Q: The target is a DUF559 domain-containing protein from Phascolarctobacterium, with this sequence: MFNNLSDRATKNFAKKLRRAMTKQEKHLWYDFLQKHRCKWYKQKPIGKYIADFYCGHVKLIVELDGSQHYEDKHAKYDERRTAYFNDLGITVIRFPNNAIDKNFNSVCDEIEKVVSALELIMKT

The starting binder is a nanobody, numbered sequentially along its chain: QLQLVESGGGLVQAGGSMRLSCAASGFNFVYPMGWHRQAPGKQRELVAKILLDDTNYDDSVKGRFTISRDNTKNTVYLQMNSLKVEDTAVYYCAATTSLLSDDFDYWGQGTQVTVSS

Backbone model:
Amino acid sequence: MFNNLSDRATKNFAKKLRRAMTKQEKHLWYDFLQKHRCKWYKQKPIGKYIADFYCGHVKLIVELDGSQHYEDKHAKYDERRTAYFNDLGITVIRFPNNAIDKNFNSVCDEIEKVVSALELIMKT
Amino acid sequence: QLQLVESGGGLVQAGGSMRLSCAASGFNFVYPMGWHRQAPGKQRELVAKILLDDTNYDDSVKGRFTISRDNTKNTVYLQMNSLKVEDTAVYYCAATTSLLSDDFDYWGQGTQVTVSS
């Protein structure tokens, strides 16, 4: 589980520790991803990070962004995190928590579209 | 590293055409990308957005502007036809990894488009 623990790593270490799922993460898992045609994992360790949700079939991570919009540091952390996974051939997409709350069916539709698009690329 | 670099701006006569390019390093084709513009003294506004095969345009540019994407070059284009003086602005390429968000998280430095009468 633990990787390099630099000064950024104090934040990474706290985020790498498995945490209880939020209400929105539980909603997405139990009401869609667990029932999805592809196999998904919740809180999946991959390298030095823990992915919110991972589909191995298309190498796709889905993450839900919290309501902590005050912290500009999350944008920089998300950039490094996304680059890290992209270097491993893994695609990362994110949804704001309010999309789960207010537009849940649209979130599910977008995930299906992304999975289908990635499946098509893999066959070519 | 995630980078967006615009090119193709400049001076053009009204009624003319221009194509903007955005080289997008580190962005997957599944990420929403778009073009925004900001005229002097105005707020930045979305001009066009592309996600997979879906495109969206501001009403002021529909039928004149076309957004497209070349995934083999990681490049997004904005073809601007029938240009008007009111299209004068700095045009920014933007991207996000947060689907269904109103906000774009990554921005280029912008390229000036000036339409002379």
């Amino acid at each position: 589980m633990f990787n390099n623990l630099s000064d950024r790593a104090t934040k990474n270490f706290a985020k790498k520790l498995r945490r209880a799922m939020t209400k929105q993460e539980k909603h997405l898992w139990y009401d869609f991803l667990q029932k999805h045609r592809c196999k998904w994992y919740k809180q999946k360790p991959i390298g030095k990070y823990i992915a919110d949700f991972y589909c191995g079939h298309v190498k796709l991570i889905v993450e839900l962004d919290g309501s902590q919009h005050y912290e500009d540091k999350h944008a920089k952390y998300d950039e490094r995190r996304t680059a890290y996974f992209n270097d491993l051939g893994i695609t990362v997409i994110r949804f704001p928590n309010n999309a789960i709350d207010k537009n849940f069916n649209s979130v599910c539709d977008e995930i299906e579209k992304v999975v289908s698009a990635l499946e098509l690329i893999m066959k070519t | 590293q995630l980078q967006l670099v615009e090119s193709g701006g400049g001076l053009v006569q009204a009624g003319g055409s221009m194509r903007l390019s955005c080289a997008a390093s580190g962005f997957n084709f599944v990420y929403p990308m778009g073009w925004h513009r900001q005229a002097p003294g105005k707020q930045r506004e979305l001009v066009a957005k592309i996600l997979l095969d879906d495109t969206n345009y501001d009403d002021s540019v529909k039928g004149r502007f076309t957004i497209s994407r070349d995934n083999t070059k990681n490049t997004v284009y904005l073809q601007m036809n029938s240009l008007k003086v009111e299209d004068t602005a700095v045009y920014y390429c933007a991207a996000t990894t947060s689907l269904l968000s109103d906000d774009f998280d990554y921005w280029g430095q912008g390229t000036q488009v000036t339409v002379s009468s």

A: Every structure and outcome here is a prediction, and none comes from measurement.

Q: What does T97D, in the binder's CDR3 loop, do in the first round?

A: Predicted affinity falls. The binder's Thr97 hydrogen-bonds to the target's Arg94, both backbone to backbone and through its side chain. Aspartate might seem a natural partner for arginine, but this variant cannot be placed reliably on the target, so contacts cannot explain the loss. The starting design remains the incumbent, the best so far.

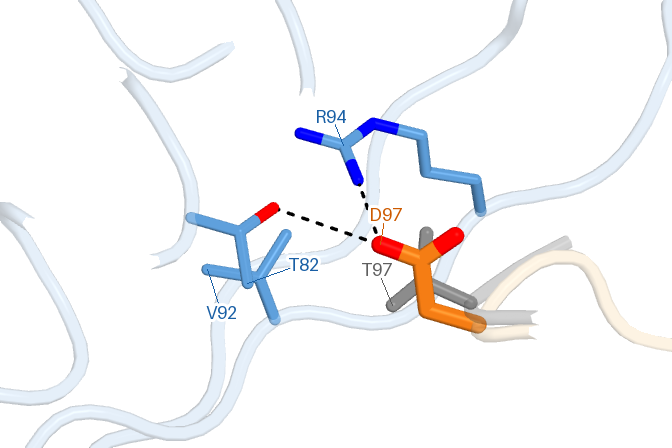
T97D is shown with the old side chain in gray, the new one in orange, and target residues Thr82, Val92 and Arg94 in blue. Dashes in these pictures mark polar contacts in a single prediction; the discussion ignores those that don't recur across predictions.

Q: How does S101F, farther along CDR3, fare?

A: Predicted binding is reduced, so serine stays. Ser101 only grazes the target's Pro96, whereas phenylalanine rests against it. Elsewhere, binder Val30 gains contact with target Leu118, while binder Leu100 loses target Ala99. Making room for the ring may shift the binder at a cost the new packing does not repay.

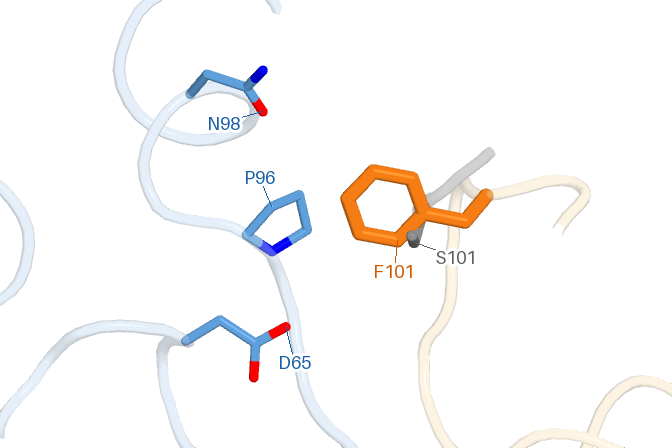
S101F is shown with target residues Asp65, Pro96 and Asn98.

Q: What about S98Y, in the same loop?

A: It brings a large predicted gain and becomes the incumbent. Ser98 only brushes the target's Asp65, Arg94, Phe95 and Pro96. Tyrosine packs against Asp65, Arg94 and Phe95, and hydrogen-bonds to Asp65. Its broad ring probably covers a surface that serine is too small to use.

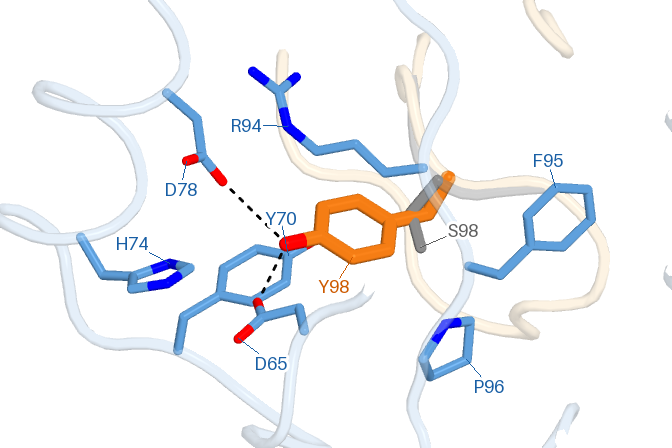
S98Y appears among target residues including Asp65, His74, Asp78, Arg94, Phe95 and Pro96.

Q: With Tyr98 in the binder, what does T97D do?

A: Predicted affinity falls sharply, and Thr97 is kept. Aspartate preserves the backbone bond to target Arg94, replaces threonine's side-chain hydrogen bond with a salt bridge and packing, and hydrogen-bonds to target Thr82. These contacts look favorable and do not account for the result. One possibility is that stripping water from the charged group costs more than they return.

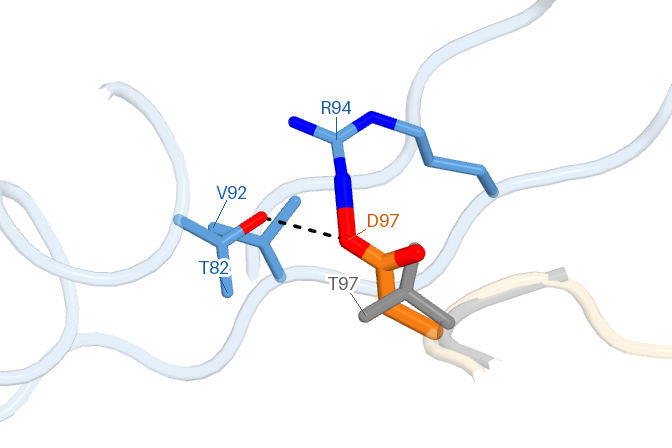
T97D is drawn beside the target's Thr82, Val92 and Arg94.

Q: What happens with L51T, in CDR2?

A: Predicted binding is greatly improved, and the incumbent now carries S98Y+L51T. Leu51 makes only glancing contact with target Glu110, and threonine has no lasting contact at all. Its neighbors change, however: binder Leu52 gains target Ala117, and binder Asp53 packs against target Lys113, taking over the salt bridge from binder Asp54. The benefit seems indirect, with the smaller residue perhaps letting CDR2 settle against that target helix.

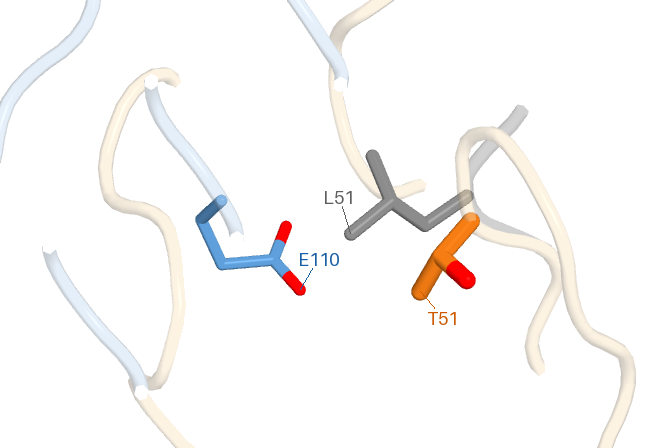
L51T is shown with the target's Glu110.

Q: And L52W, next door?

A: The result is a large predicted loss, so Leu52 stays. Leucine lies against the target's Lys113, Val114 and Ala117. Tryptophan keeps Lys113 and Ala117 but gives up Val114, and binder Asp53 no longer packs against Lys113. The bulky ring probably cannot nestle against the helix as leucine does.

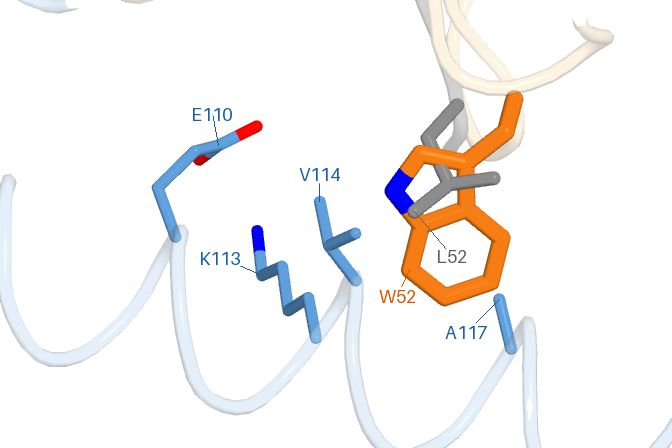
L52W appears with target residues Glu110, Lys113, Val114 and Ala117.

Q: Back in CDR3, how does L99S compare?

A: It is inferior to the incumbent by the score. Leu99 packs against Ile93 and Phe95 on a target strand, and its backbone bonds to that of Arg94. Serine retains that bond and Phe95 and adds target Glu110, while binder Tyr31 picks up target Thr91. The Ile93 contact disappears, though, suggesting that leucine's value lies in covering this hydrophobic patch.

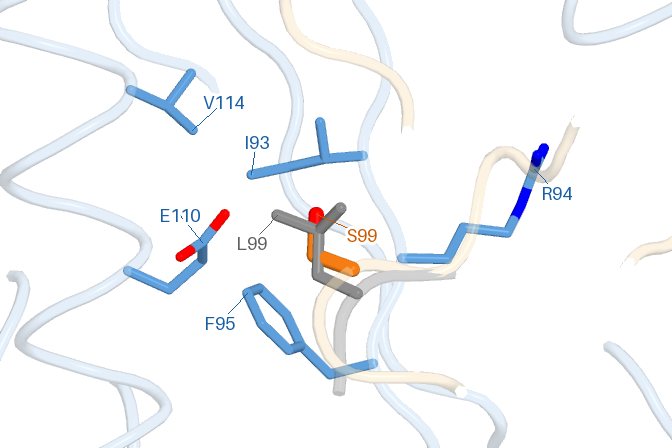
L99S is drawn with target residues Ile93, Arg94, Phe95, Glu110 and Val114.

Q: What comes of D53G, in CDR2?

A: Predicted binding is essentially unchanged, and the incumbent keeps Asp53. Aspartate packs against target Lys113 and forms a salt bridge with it, while glycine has no stable contact. The ion pair may be worth little overall, as is common where water competes for both charges. That also casts doubt on this bridge as the source of the gain from L51T.

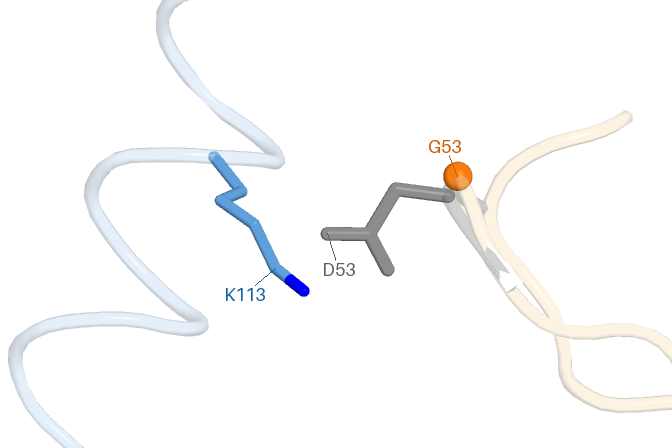
D53G is shown with the target's Lys113.

Q: How does the round with Y106G go?

A: Predicted affinity falls, and the edit is dropped. Tyr106, at the end of CDR3, leans on Glu79 in a target helix, and glycine has no side chain to maintain that contact. Lost packing is a likely cause, and a more flexible backbone may add to it.

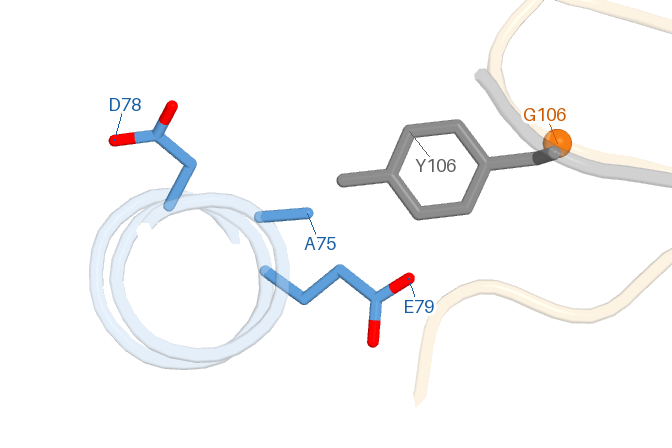
Y106G appears beside target residues Ala75, Asp78 and Glu79.

Q: What does L52Y do in CDR2?

A: It reduces predicted binding, so leucine is retained. Of Leu52's target partners, Lys113, Val114 and Ala117, tyrosine holds only Lys113, and binder Asp53 again loses its packing there. Both aromatic replacements forfeit Val114, which suggests that a compact aliphatic side chain suits this face of the helix.

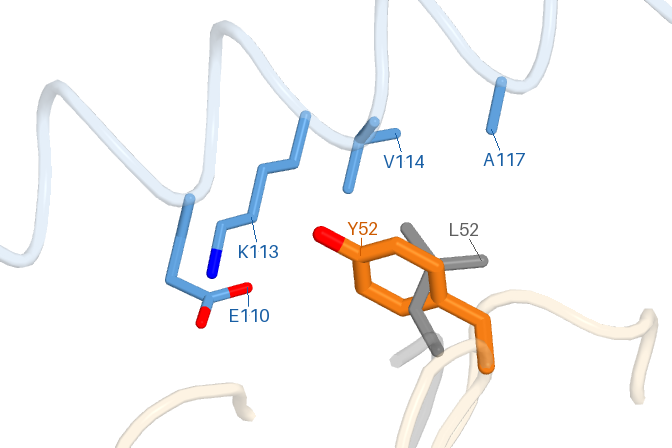
L52Y is drawn with the target's Glu110, Lys113, Val114 and Ala117.

Q: And Y98N, in CDR3?

A: This is a predicted loss, and Tyr98 stays. In the current incumbent, the tyrosine packs against the target's Asp65, His74, Arg94, Phe95 and Pro96, and its hydrogen bond now goes to Asp78. Asparagine merely skims Asp65, Arg94 and Phe95. Like the original serine, it is polar but apparently too small to fill the site.

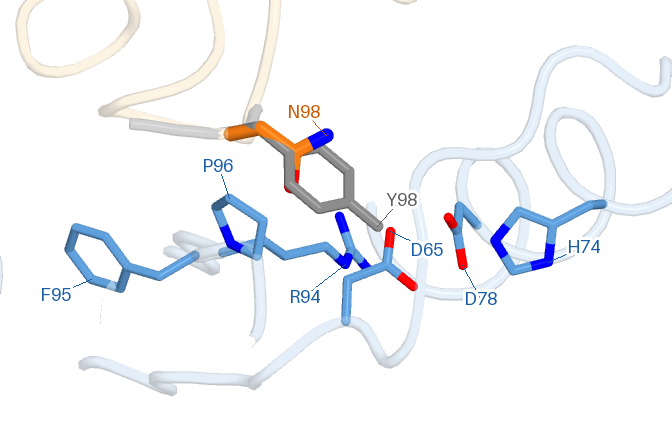
Y98N is shown among target residues Asp65, His74, Asp78, Arg94, Phe95 and Pro96.

Q: What is the effect of Y106K?

A: By the score, it is inferior to the incumbent. Lysine exchanges tyrosine's packing against target Glu79 for a salt bridge. Binder Asn28 gains packing with target Thr91, but binder Leu2 loses target Thr82 and binder Tyr98 loses target Pro96. Taken with the glycine result, this suggests that the ring's surface matters more here than a complementary charge.

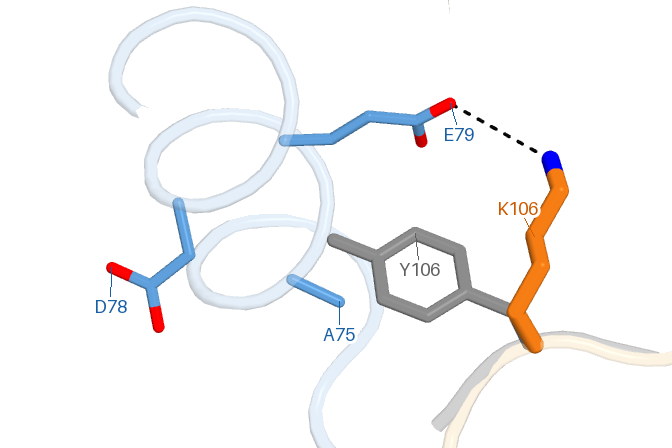
Y106K appears with target residues Ala75, Asp78 and Glu79.

Q: How does Y98P turn out?

A: Predicted affinity falls steeply, leaving the incumbent in place. Tyrosine's packing and hydrogen bond give way to a faint touch on target Arg94, and contact with target Glu110 passes from binder Leu100 to Leu99. Besides removing the aromatic ring, proline restricts the backbone, which may strain the stretch of CDR3 that pairs with the target strand.

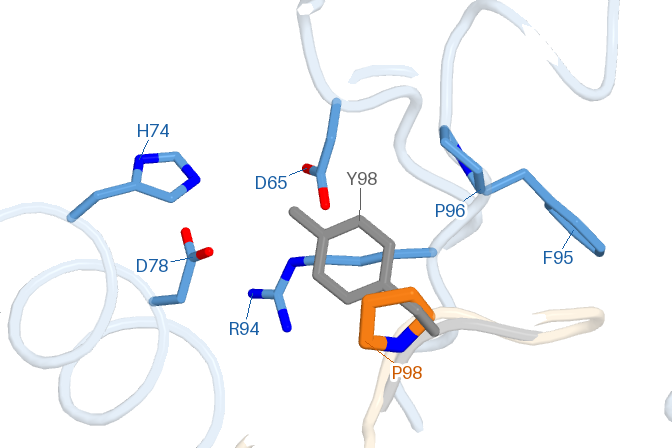
Y98P is drawn with the target's Asp65, His74, Asp78, Arg94, Phe95 and Pro96.

Q: What about Y98E?

A: Predicted binding is reduced, and the edit is not kept. Glutamate is long enough to lie against the target's Arg94, Phe95 and Pro96, but it lacks tyrosine's contacts with Asp65, His74 and Asp78. It seems to replace only part of the ring's surface, while bringing negative charge to a site that already has acidic residues.

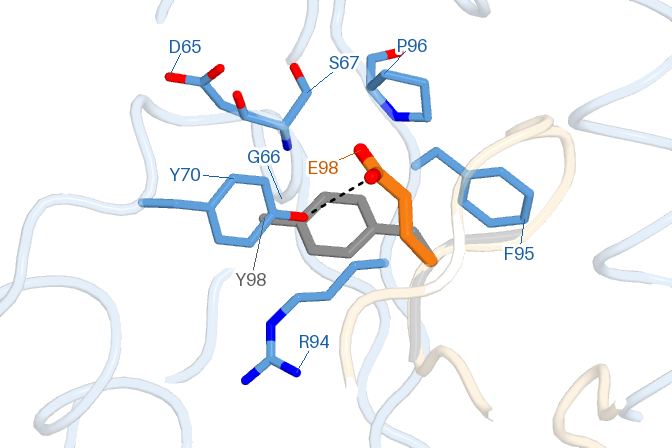
Y98E appears with target residues including Asp65, Tyr70, Arg94, Phe95 and Pro96.

Q: One position earlier, what does T97A do?

A: It causes a large predicted loss, so Thr97 remains. Alanine hardly reaches target Arg94, losing the backbone hydrogen bond as well as the side-chain one. Binder Tyr31 also stops packing against target Val92, and target Glu110 shifts from binder Leu100 to Leu99. Threonine's side chain may therefore help hold the backbone in position for pairing.

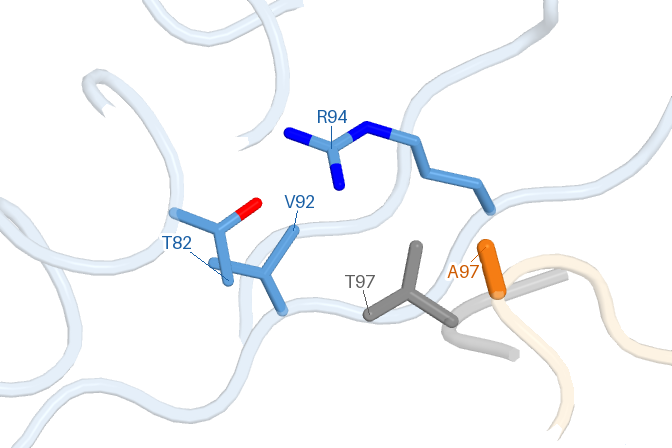
T97A is shown beside target residues Thr82, Val92 and Arg94.

Q: And T97Y?

A: Predicted affinity falls, and the incumbent stands. Tyrosine maintains the backbone bond to target Arg94 and rests against target Thr82, but threonine's side-chain bond to Arg94 is gone. Since aspartate, alanine and tyrosine all fall short, the position seems to favor threonine's combination of a small branched shape and an uncharged hydroxyl.

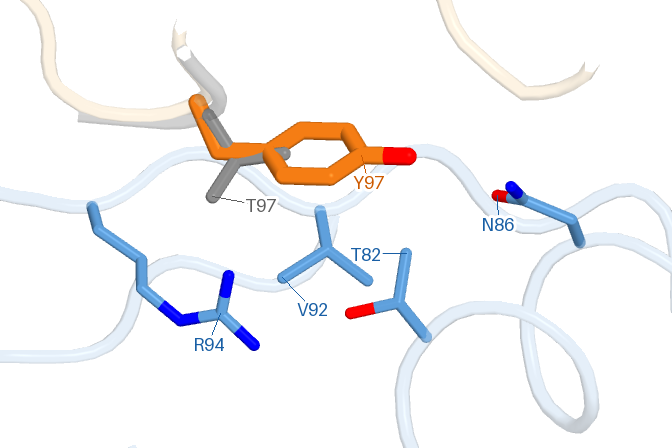
T97Y is drawn with target residues Thr82, Asn86, Val92 and Arg94.

Q: What does the round with Y98D show?

A: Predicted binding is greatly reduced, so tyrosine stays. Its packing and its hydrogen bond to target Asp78 vanish, and the new carboxylate sits close to the target's Asp65. Repulsion between like charges plausibly explains why aspartate fares worse than the similarly sized but neutral asparagine.

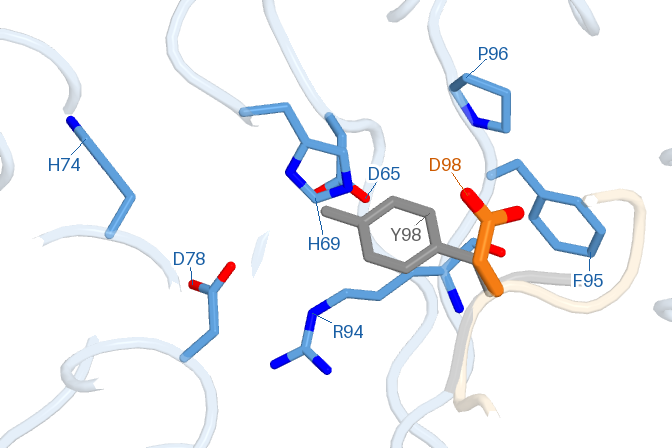
Y98D appears among target residues including Asp65, His69, His74, Asp78 and Arg94.

Q: How does Y98F compare?

A: Predicted binding is about the same, and the incumbent keeps Tyr98. Phenylalanine still packs against the target's Asp65, Arg94, Phe95 and Pro96, though it lacks the His74 contact and the hydrogen bond to Asp78. Because only the hydroxyl is removed, the aromatic ring appears to supply most of the benefit.

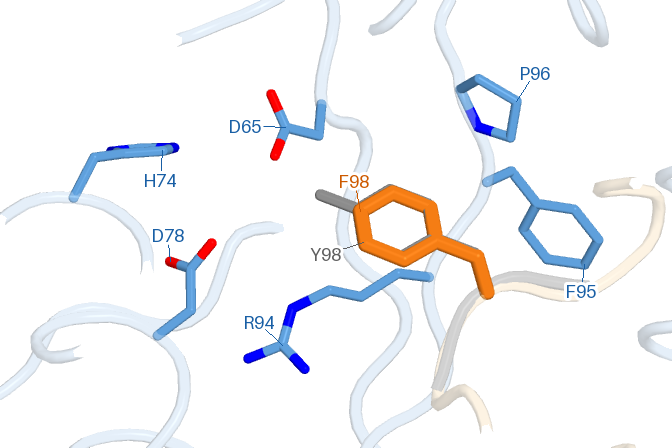
Y98F is shown with target residues Asp65, His74, Asp78, Arg94, Phe95 and Pro96.

Q: Which design is best overall?

A: It is L51T+S98Y, which has a confidently modelled interface and is far superior to the start by the score. Its sequence is: QLQLVESGGGLVQAGGSMRLSCAASGFNFVYPMGWHRQAPGKQRELVAKITLDDTNYDDSVKGRFTISRDNTKNTVYLQMNSLKVEDTAVYYCAATTYLLSDDFDYWGQGTQVTVSS

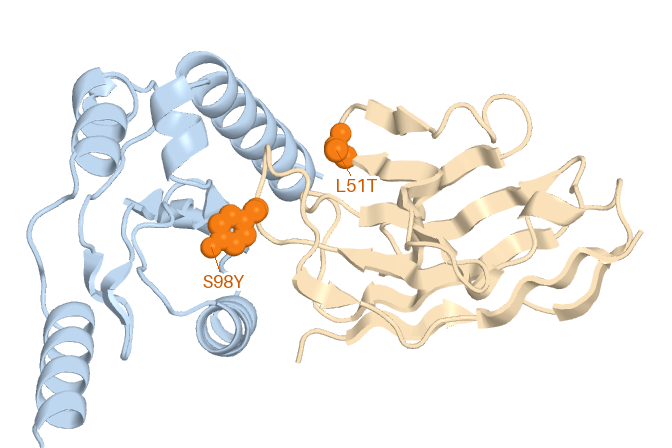
The whole complex shows the target in pale blue and the binder in pale orange, with the side chains changed by L51T+S98Y as orange spheres.

Q: What does this target want from a binder?

A: The predictions favor a CDR3 that pairs with the target's backbone at Arg94, through binder positions 97 and 99. They prefer threonine at 97, tyrosine or phenylalanine at 98 against the target's Asp65, Arg94, Phe95 and Pro96, and leucine at 99 over Ile93 and Phe95. They also favor binder Tyr106 against target Glu79. In CDR2, they prefer Leu52 against the target's Lys113, Val114 and Ala117, with binder Thr51 apparently helping indirectly and the Asp53 salt bridge dispensable.

Other modelled contacts are untested by edits. In CDR1, binder Phe29 and Val30 cover the target helix from Val114 to Ile121, while binder Gly26, Asn28 and Tyr31 hydrogen-bond to target Asn86, Thr91 and Val92, respectively. Binder Leu100 lies against target Phe95, Ser106, Val107 and Glu110.

On the binder, the predictions argue against large aromatics at 52, phenylalanine at 101, serine at 99, glycine or lysine at 106, and aspartate, alanine or tyrosine at 97. At 98, they disfavor small or acidic residues and proline. On the whole, they reward well-fitted packing and intact backbone pairing more than added salt bridges.